The starting design was a nanobody set against a Mycobacterium aquaticum protein annotated as a polyketide cyclase / dehydrase and lipid transport protein, with all of its CDRs reaching a patch of loops and strands. Every structure and binding outcome here was computed rather than measured.

Target sequence: MIEIGSRKRNLPAPPHVVFHDLVSPRSAGVRSWLHLLDDEVAPDVLERQESGHVVWSSLWPRRVDARITFELRQGGPGGGTDLRWTLTVDEPAPDESLTGHMRKRINTLIHAKLRYTYGQ

Starting nanobody: DVQLQASGGGSVQAGGSLRLSCVASQNIFRFYAMGWYRQVPGSQRERVALIAKDITNYAGSVEGRFTISRDNAKNSIYLQMNNLKPEDSAVYYCRAWGVRAYWGQGTQVTVSS

The two are predicted to dock like this:
Amino acid sequence: MIEIGSRKRNLPAPPHVVFHDLVSPRSAGVRSWLHLLDDEVAPDVLERQESGHVVWSSLWPRRVDARITFELRQGGPGGGTDLRWTLTVDEPAPDESLTGHMRKRINTLIHAKLRYTYGQ
Amino acid sequence: DVQLQASGGGSVQAGGSLRLSCVASQNIFRFYAMGWYRQVPGSQRERVALIAKDITNYAGSVEGRFTISRDNAKNSIYLQMNNLKPEDSAVYYCRAWGVRAYWGQGTQVTVSS
Repeated sequence: MIEIGSRKRNLPAPPHVVFHDLVSPRSAGVRSWLHLLDDEVAPDVLERQESGHVVWSSLWPRRVDARITFELRQGGPGGGTDLRWTLTVDEPAPDESLTGHMRKRINTLIHAKLRYTYGQ
Repeated sequence: DVQLQASGGGSVQAGGSLRLSCVASQNIFRFYAMGWYRQVPGSQRERVALIAKDITNYAGSVEGRFTISRDNAKNSIYLQMNNLKPEDSAVYYCRAWGVRAYWGQGTQVTVSS
């Protein structure tokens, strides 16, 4: 497997809250923050370590080999959670257009949709 | 541990057909995806066909000629290969993705012109 994307950003929620949302992304009632496109599927949680890391299966049926790893750490003096996502795939990597799309989708879901549920 | 047993390879003339089978030692319900890859000597393994739930995906070079299917009762996936070409000659491998990913042993397909 090879890494094709990674980003670290702070989320304004404690690690245990972020962890619970990542392992149960569809349990938020009728309206889930996990707004998938028509060509995406909900991930399975492949691995979990309480407030430490979570591994998702692929969102993309055309690249079932993709995995998204989330690493959670207590935020610094400002608090919250420092969250790093890492996207890995089997060789060969997708072309640059698809790779860019996949990265943007993860950022939108995590740093726009999920983050929005925590306020600002 | 999970074992994947691929079979159904052999020699055929161009234009012929073969059906590959891959039997899992455990219930394939445990896998969120399964598929077929192929490899010729000196090259990387090439993705041929994938199945996840009811969604299938094919490499462009085999689309319209190959069909992946799943039989949960037999813990198996299949690759029906029609209108075979010499370029389809390779070792074919099945793969399964669950908590862990697994490879089957290869089965040789040889297409003579």

Numbering runs sequentially along each chain, without an antibody scheme. In CDR1, Tyr32 lay against target Leu46 and Ser57 and hydrogen-bonded to the backbone of target Val64, a loop residue also covered by the nanobody's Ala33, Leu50 and Trp97. CDR2's Ile55 rested on target Pro61. In CDR3, Arg95 formed a salt bridge with target Asp90, and Gly98 made a backbone hydrogen bond to target Arg67. This was the first reference, the design to beat.

The first design combined Tyr32→Trp, at the tyrosine spanning target Leu46, Ser57 and Val64, with Asn57→Tyr, at a CDR2 residue that grazed target Arg62. Predicted binding moved downward, and no reliable pose emerged. Losing the tyrosine hydroxyl may have mattered, though the mutations cannot be separated.

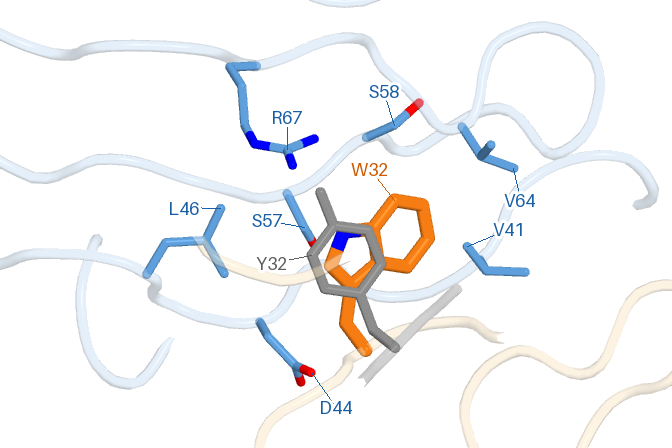
Tyr32→Trp near target Leu46, Ser57 and Val64, with the old side chain gray, the new one orange and target residues blue. Here and below, any dashes link polar atoms that lie close in one sampled model; only those that persist from model to model count as bonds in the text.

Next came Trp97→Phe, shrinking the ring on target Val64 and Asp65, with Ala101→Ser at the fringe of target Arg67. The predicted verdict was an impaired binder. The model could not place it confidently, leaving no contacts to explain why.

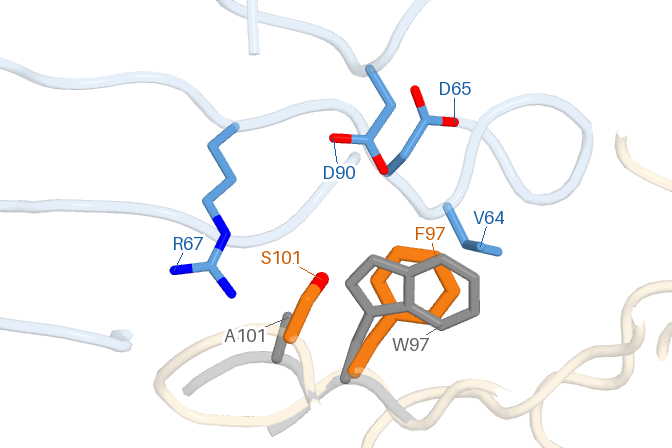
Trp97→Phe and Ala101→Ser overlaid on the reference pose, near target Val64, Asp65, Arg67 and Asp90.

Trp97→Gln made that same position polar, and was paired with Arg100→Lys, at a residue brushing target Arg67. The pair was predicted to reduce binding, and the pose was uncertain. Glutamine would plausibly cover a valine less well than a ring does.

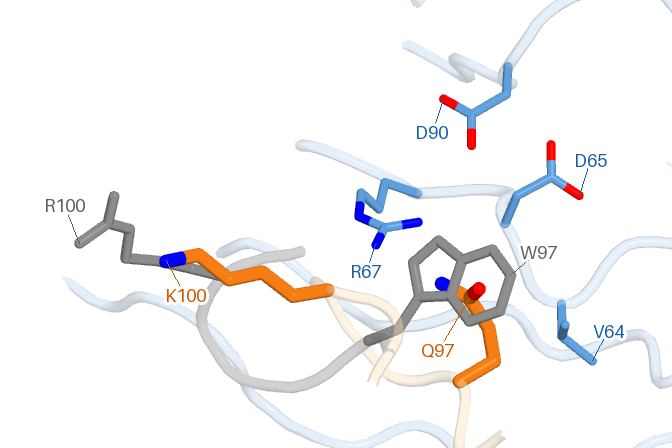
Trp97→Gln and Arg100→Lys beside target Val64, Asp65 and Arg67.

Tyr32→Lys replaced the ring on target Leu46 and Ser57, while Val99→Thr altered a light contact with target Leu46 and Arg67. The predicted direction was downward, with no settled pose. Both mutations put polar groups near the target's leucine, which probably prefers nonpolar company.

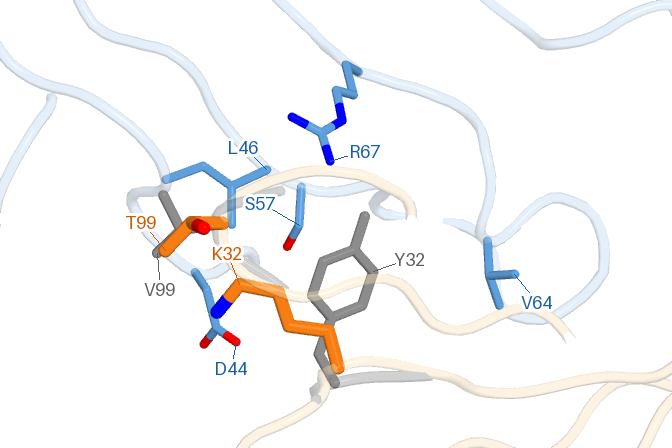
Tyr32→Lys and Val99→Thr overlaid on the reference pose, near target Leu46, Val64 and Arg67.

Val99→Leu lengthened the side chain skimming target Leu46, alongside Ala101→Ser near target Arg67. This was modelled as an improved binder and became the reference. Leu99 now packed against target Leu46 and made a backbone hydrogen bond to target Arg67, while Ser101 had no consistent partner, so the leucine's reach seemed the likelier cause. Framework Arg47 gained a hydrogen bond to the backbone of target Pro61, and Leu50 took over from Ile55 against that proline. Ala33 left target Val64.

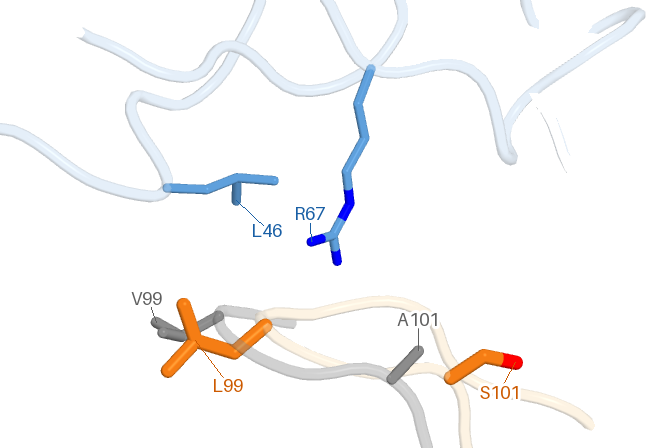
Val99→Leu and Ala101→Ser beside target Leu46 and Arg67.

Leu50→Phe enlarged the CDR2 residue on target Pro61 and Val64, and Leu99→Arg put a charge where leucine met target Leu46. Together they were predicted to reduce binding sharply, leaving no credible pose. Crowding by the ring or repulsion from target Arg67 could have been responsible.

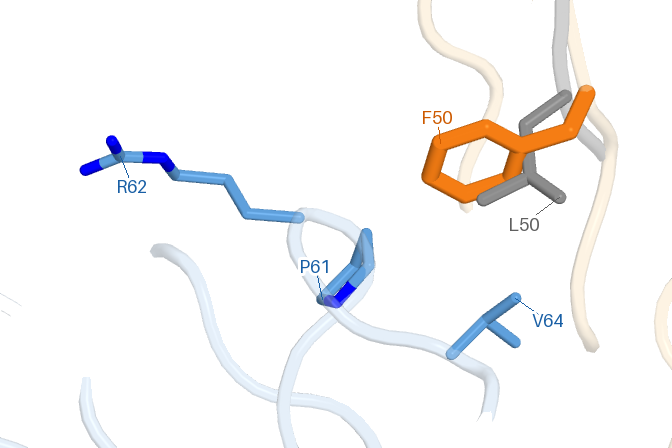
Leu50→Phe overlaid on the reference pose, near target Pro61, Arg62 and Val64.

Ala52→Leu was tried alone, at a CDR2 residue that scarcely reached target Val41. Predicted binding moved upward, and this became the reference. Leu52 settled against that valine, suggesting that the longer side chain filled a hydrophobic gap. Trp97 firmed up against target Asp65, although Leu50 slipped off target Val64.

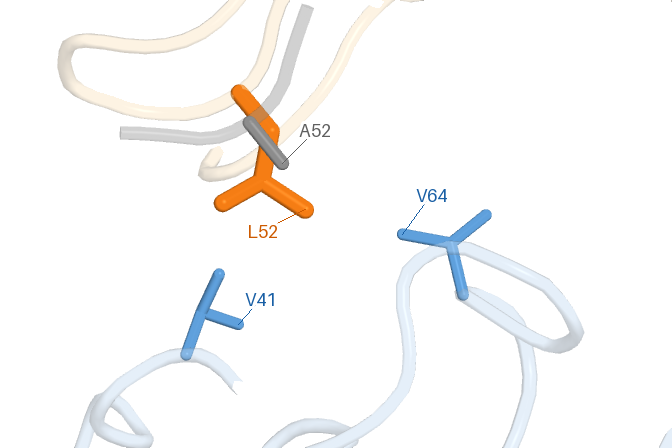
Ala52→Leu with target Val41 and Val64.

Ile55→Leu, at a glancing contact with target Val41, was combined with Trp97→Phe over target Val64 and Asp65. The computed verdict was an impaired binder. Both new residues kept their predecessors' contacts, Leu50 regained target Val64 and Leu52 reached target Pro61. Arg47, however, lost its hydrogen bond to that proline's backbone, which may have been the cost.

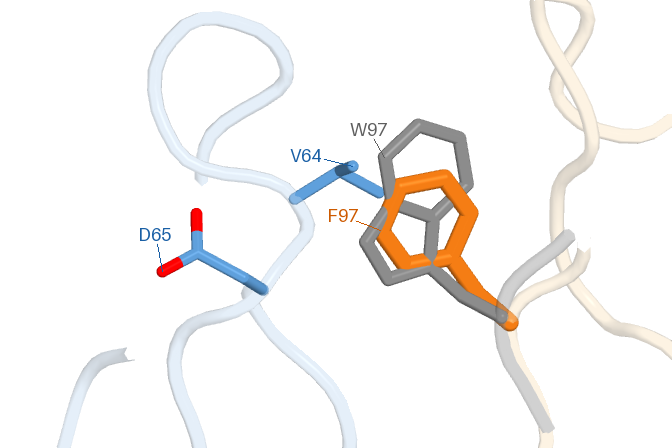
Trp97→Phe against target Val64 and Asp65.

Gly98→Met added a side chain where the backbone bonded to target Arg67, and Arg100→His changed a marginal contact with the same arginine. The prediction was reduced binding. Both contacts survived, and Tyr32 and Leu50 picked up target Arg67 and Val64, respectively. But Trp97 came away from target Asp65 and Leu99 from target Leu46, so CDR3 may have been seated less well.

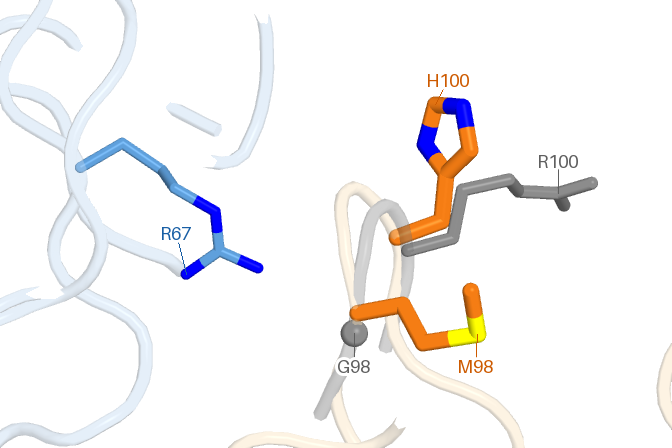
Gly98→Met and Arg100→His beside target Arg67.

Gly98→Ala, at that backbone bond, came with Leu99→Val, which shortened the side chain on target Leu46. Predicted binding fell steeply, and the pose became unreliable. Giving up the leucine's reach was a plausible cause, though this design did not isolate it.

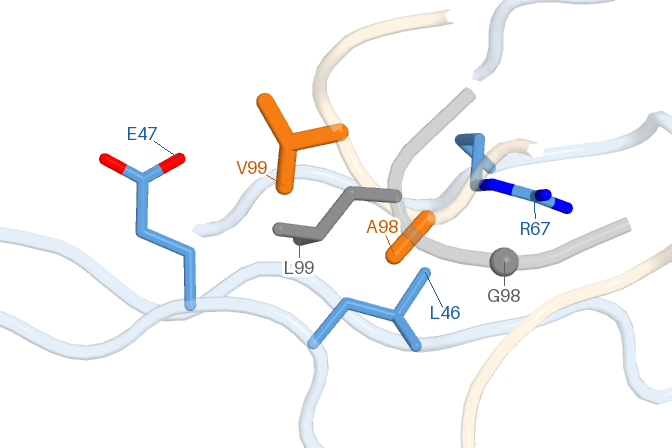
Leu99→Val and Gly98→Ala near target Leu46, Glu47 and Arg67.

Gly98→Glu alone placed an acid at the residue bonded to target Arg67. It was modelled as a severely impaired binder, with no dependable pose. A nearby arginine did not guarantee a useful salt bridge; perhaps the carboxylate could not be accommodated where the backbones approached.

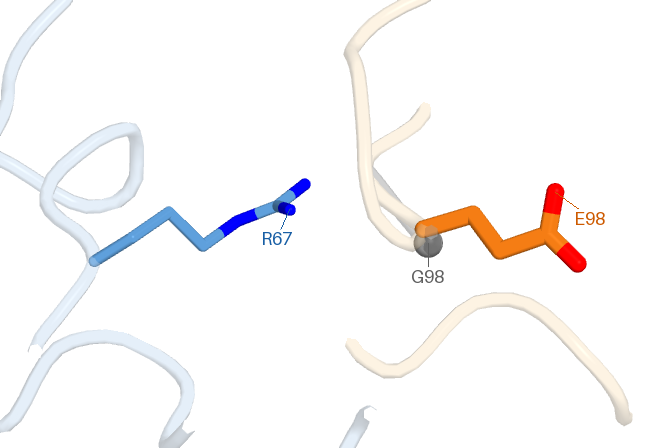
Gly98→Glu overlaid on the reference pose, beside target Arg67.

Lys53→Gly removed a CDR2 side chain that salt-bridged to target Asp44, at a residue also hydrogen-bonded to the backbone of target Ala42. It was predicted to reduce binding greatly, and no convincing pose remained. The lysine probably anchored CDR2 to this acidic loop, although glycine may also have loosened CDR2 itself.

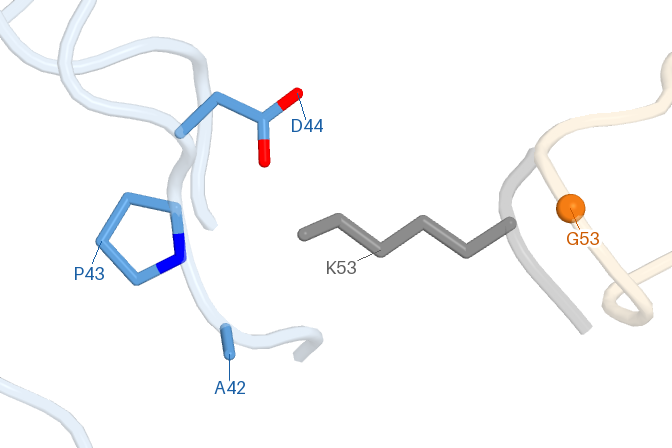
Lys53→Gly overlaid on the reference pose, near target Ala42, Pro43 and Asp44.

Leu50→Ile shifted the branching of the residue on target Pro61, while Gly98→Gln altered the one bonded to target Arg67. The predicted direction was steeply downward, without a trustworthy pose. Another long side chain at nanobody position 98 was suspect, but the isoleucine could have contributed.

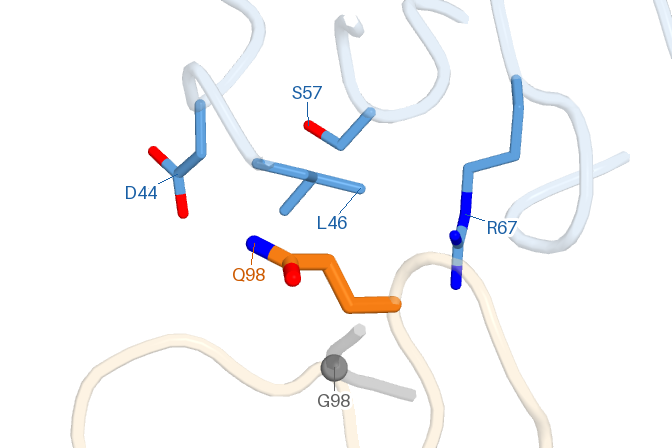
Gly98→Gln overlaid on the reference pose, near target Asp44, Leu46, Ser57 and Arg67.

Arg95→Tyr replaced the salt-bridge partner of target Asp90, and Gly98→Tyr put a ring at the backbone contact with target Arg67. The predicted verdict was a badly impaired binder that could not be placed with confidence. Lost charge pairing and added bulk were both reasonable explanations.

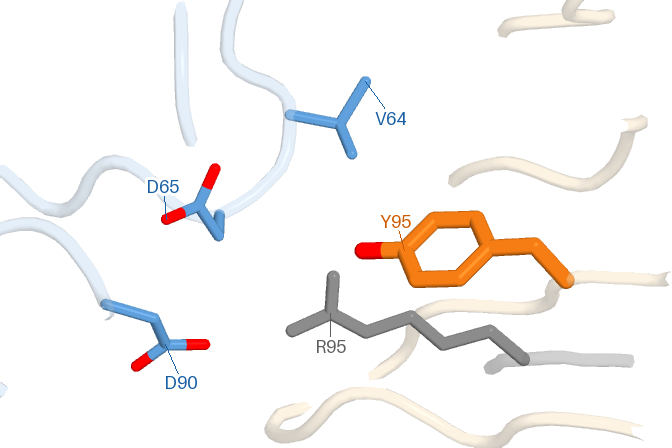
Arg95→Tyr near target Val64, Asp65 and Asp90.

Asn57→Leu changed a CDR2 residue that by now had no regular partner, together with Trp97→Phe on target Val64 and Asp65. This was predicted to enhance binding greatly and became the reference. Leu57 packed on target Pro61, and Phe97 kept the tryptophan's contacts. Tyr32 gained target Arg67, Leu50 regained target Val64, and Leu99 moved from target Leu46 to Val55. Since Phe97 had appeared in two poorer designs, leucine covering the proline's nonpolar ring was the likelier source of the gain, though it was never tested alone.

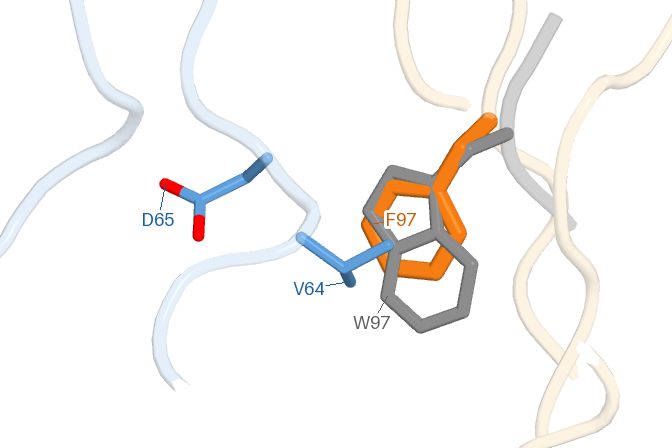
Trp97→Phe over target Val64 and Asp65.

Phe29→Asn, at a CDR1 residue with no lasting target contact, was paired with Ile55→Leu at the edge of target Val41. Predicted binding moved upward, making this the reference. Asn29 found no partner, and Leu55 only brushed target Val41 and Pro61. Tyr32 gained target Asp44, while Leu52 left target Val41 and Leu99 lost its backbone bond to target Arg67. These contacts did not explain the improvement.

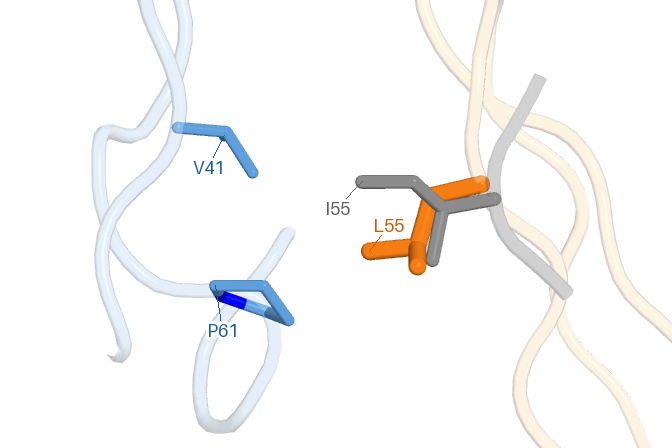
Ile55→Leu near target Val41 and Pro61.

Gly98→Ala was then tried alone, at the backbone bond to target Arg67. The model gave an essentially equivalent binder, and the reference stood. Ala98 kept the bond and Leu99 recovered its own. A methyl group apparently fitted, at least in this background, which pointed toward Leu99→Val as the trouble in the earlier pairing.

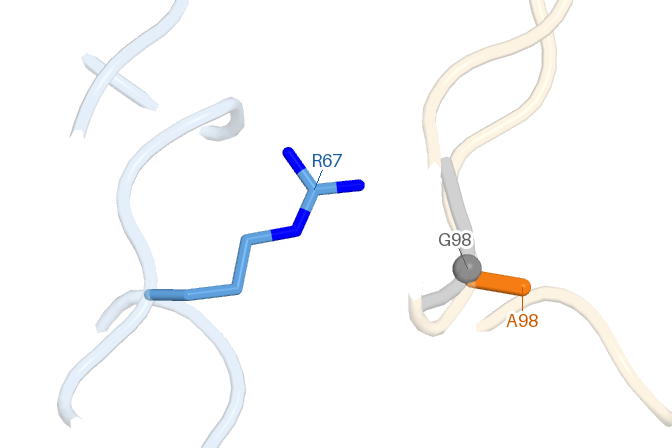
Gly98→Ala beside target Arg67.

The best design overall carried Phe29→Asn, Ala52→Leu, Ile55→Leu, Asn57→Leu, Trp97→Phe, Val99→Leu and Ala101→Ser. Its predicted binding was far better than the start's, and its interface was modelled with confidence.

Final nanobody: DVQLQASGGGSVQAGGSLRLSCVASQNINRFYAMGWYRQVPGSQRERVALILKDLTLYAGSVEGRFTISRDNAKNSIYLQMNNLKPEDSAVYYCRAFGLRSYWGQGTQVTVSS

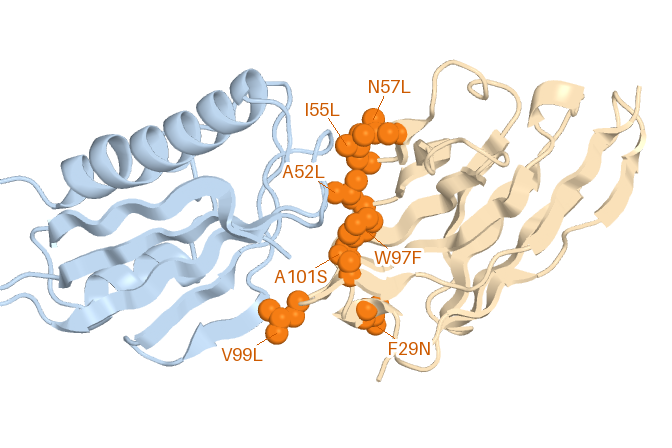
The final complex, with the target pale blue, the nanobody pale orange and side chains that differ from the start as orange spheres.

The predictions favored hydrophobic cover for the target's Pro61–Val64 loop, supplied by Leu57, Leu50 and an aromatic ring at nanobody position 97, with Arg47 bonding to the loop's backbone. Tyr32 was central, spanning target Asp44, Leu46, Ser57 and Val64 and hydrogen-bonding to Val64 and Arg67. Leucine also suited nanobody position 52, near target Val41, and position 99, which finished against target Glu47 and Val55.

Around this packing, the models favored positive partners for the target's acids: Lys53 for Asp44 and Arg95 for Asp90. Target Arg67 took backbone hydrogen bonds from Gly98 and Arg100, while Ser101 bonded to both target Arg67 and Asp90. The predictions argued for glycine or alanine at nanobody position 98 and against anything larger, and against removing Lys53. Designs that replaced Tyr32, Leu50 or Arg95, or made position 97 or 99 polar, also fared worse, though always with a second mutation that may have shared the blame.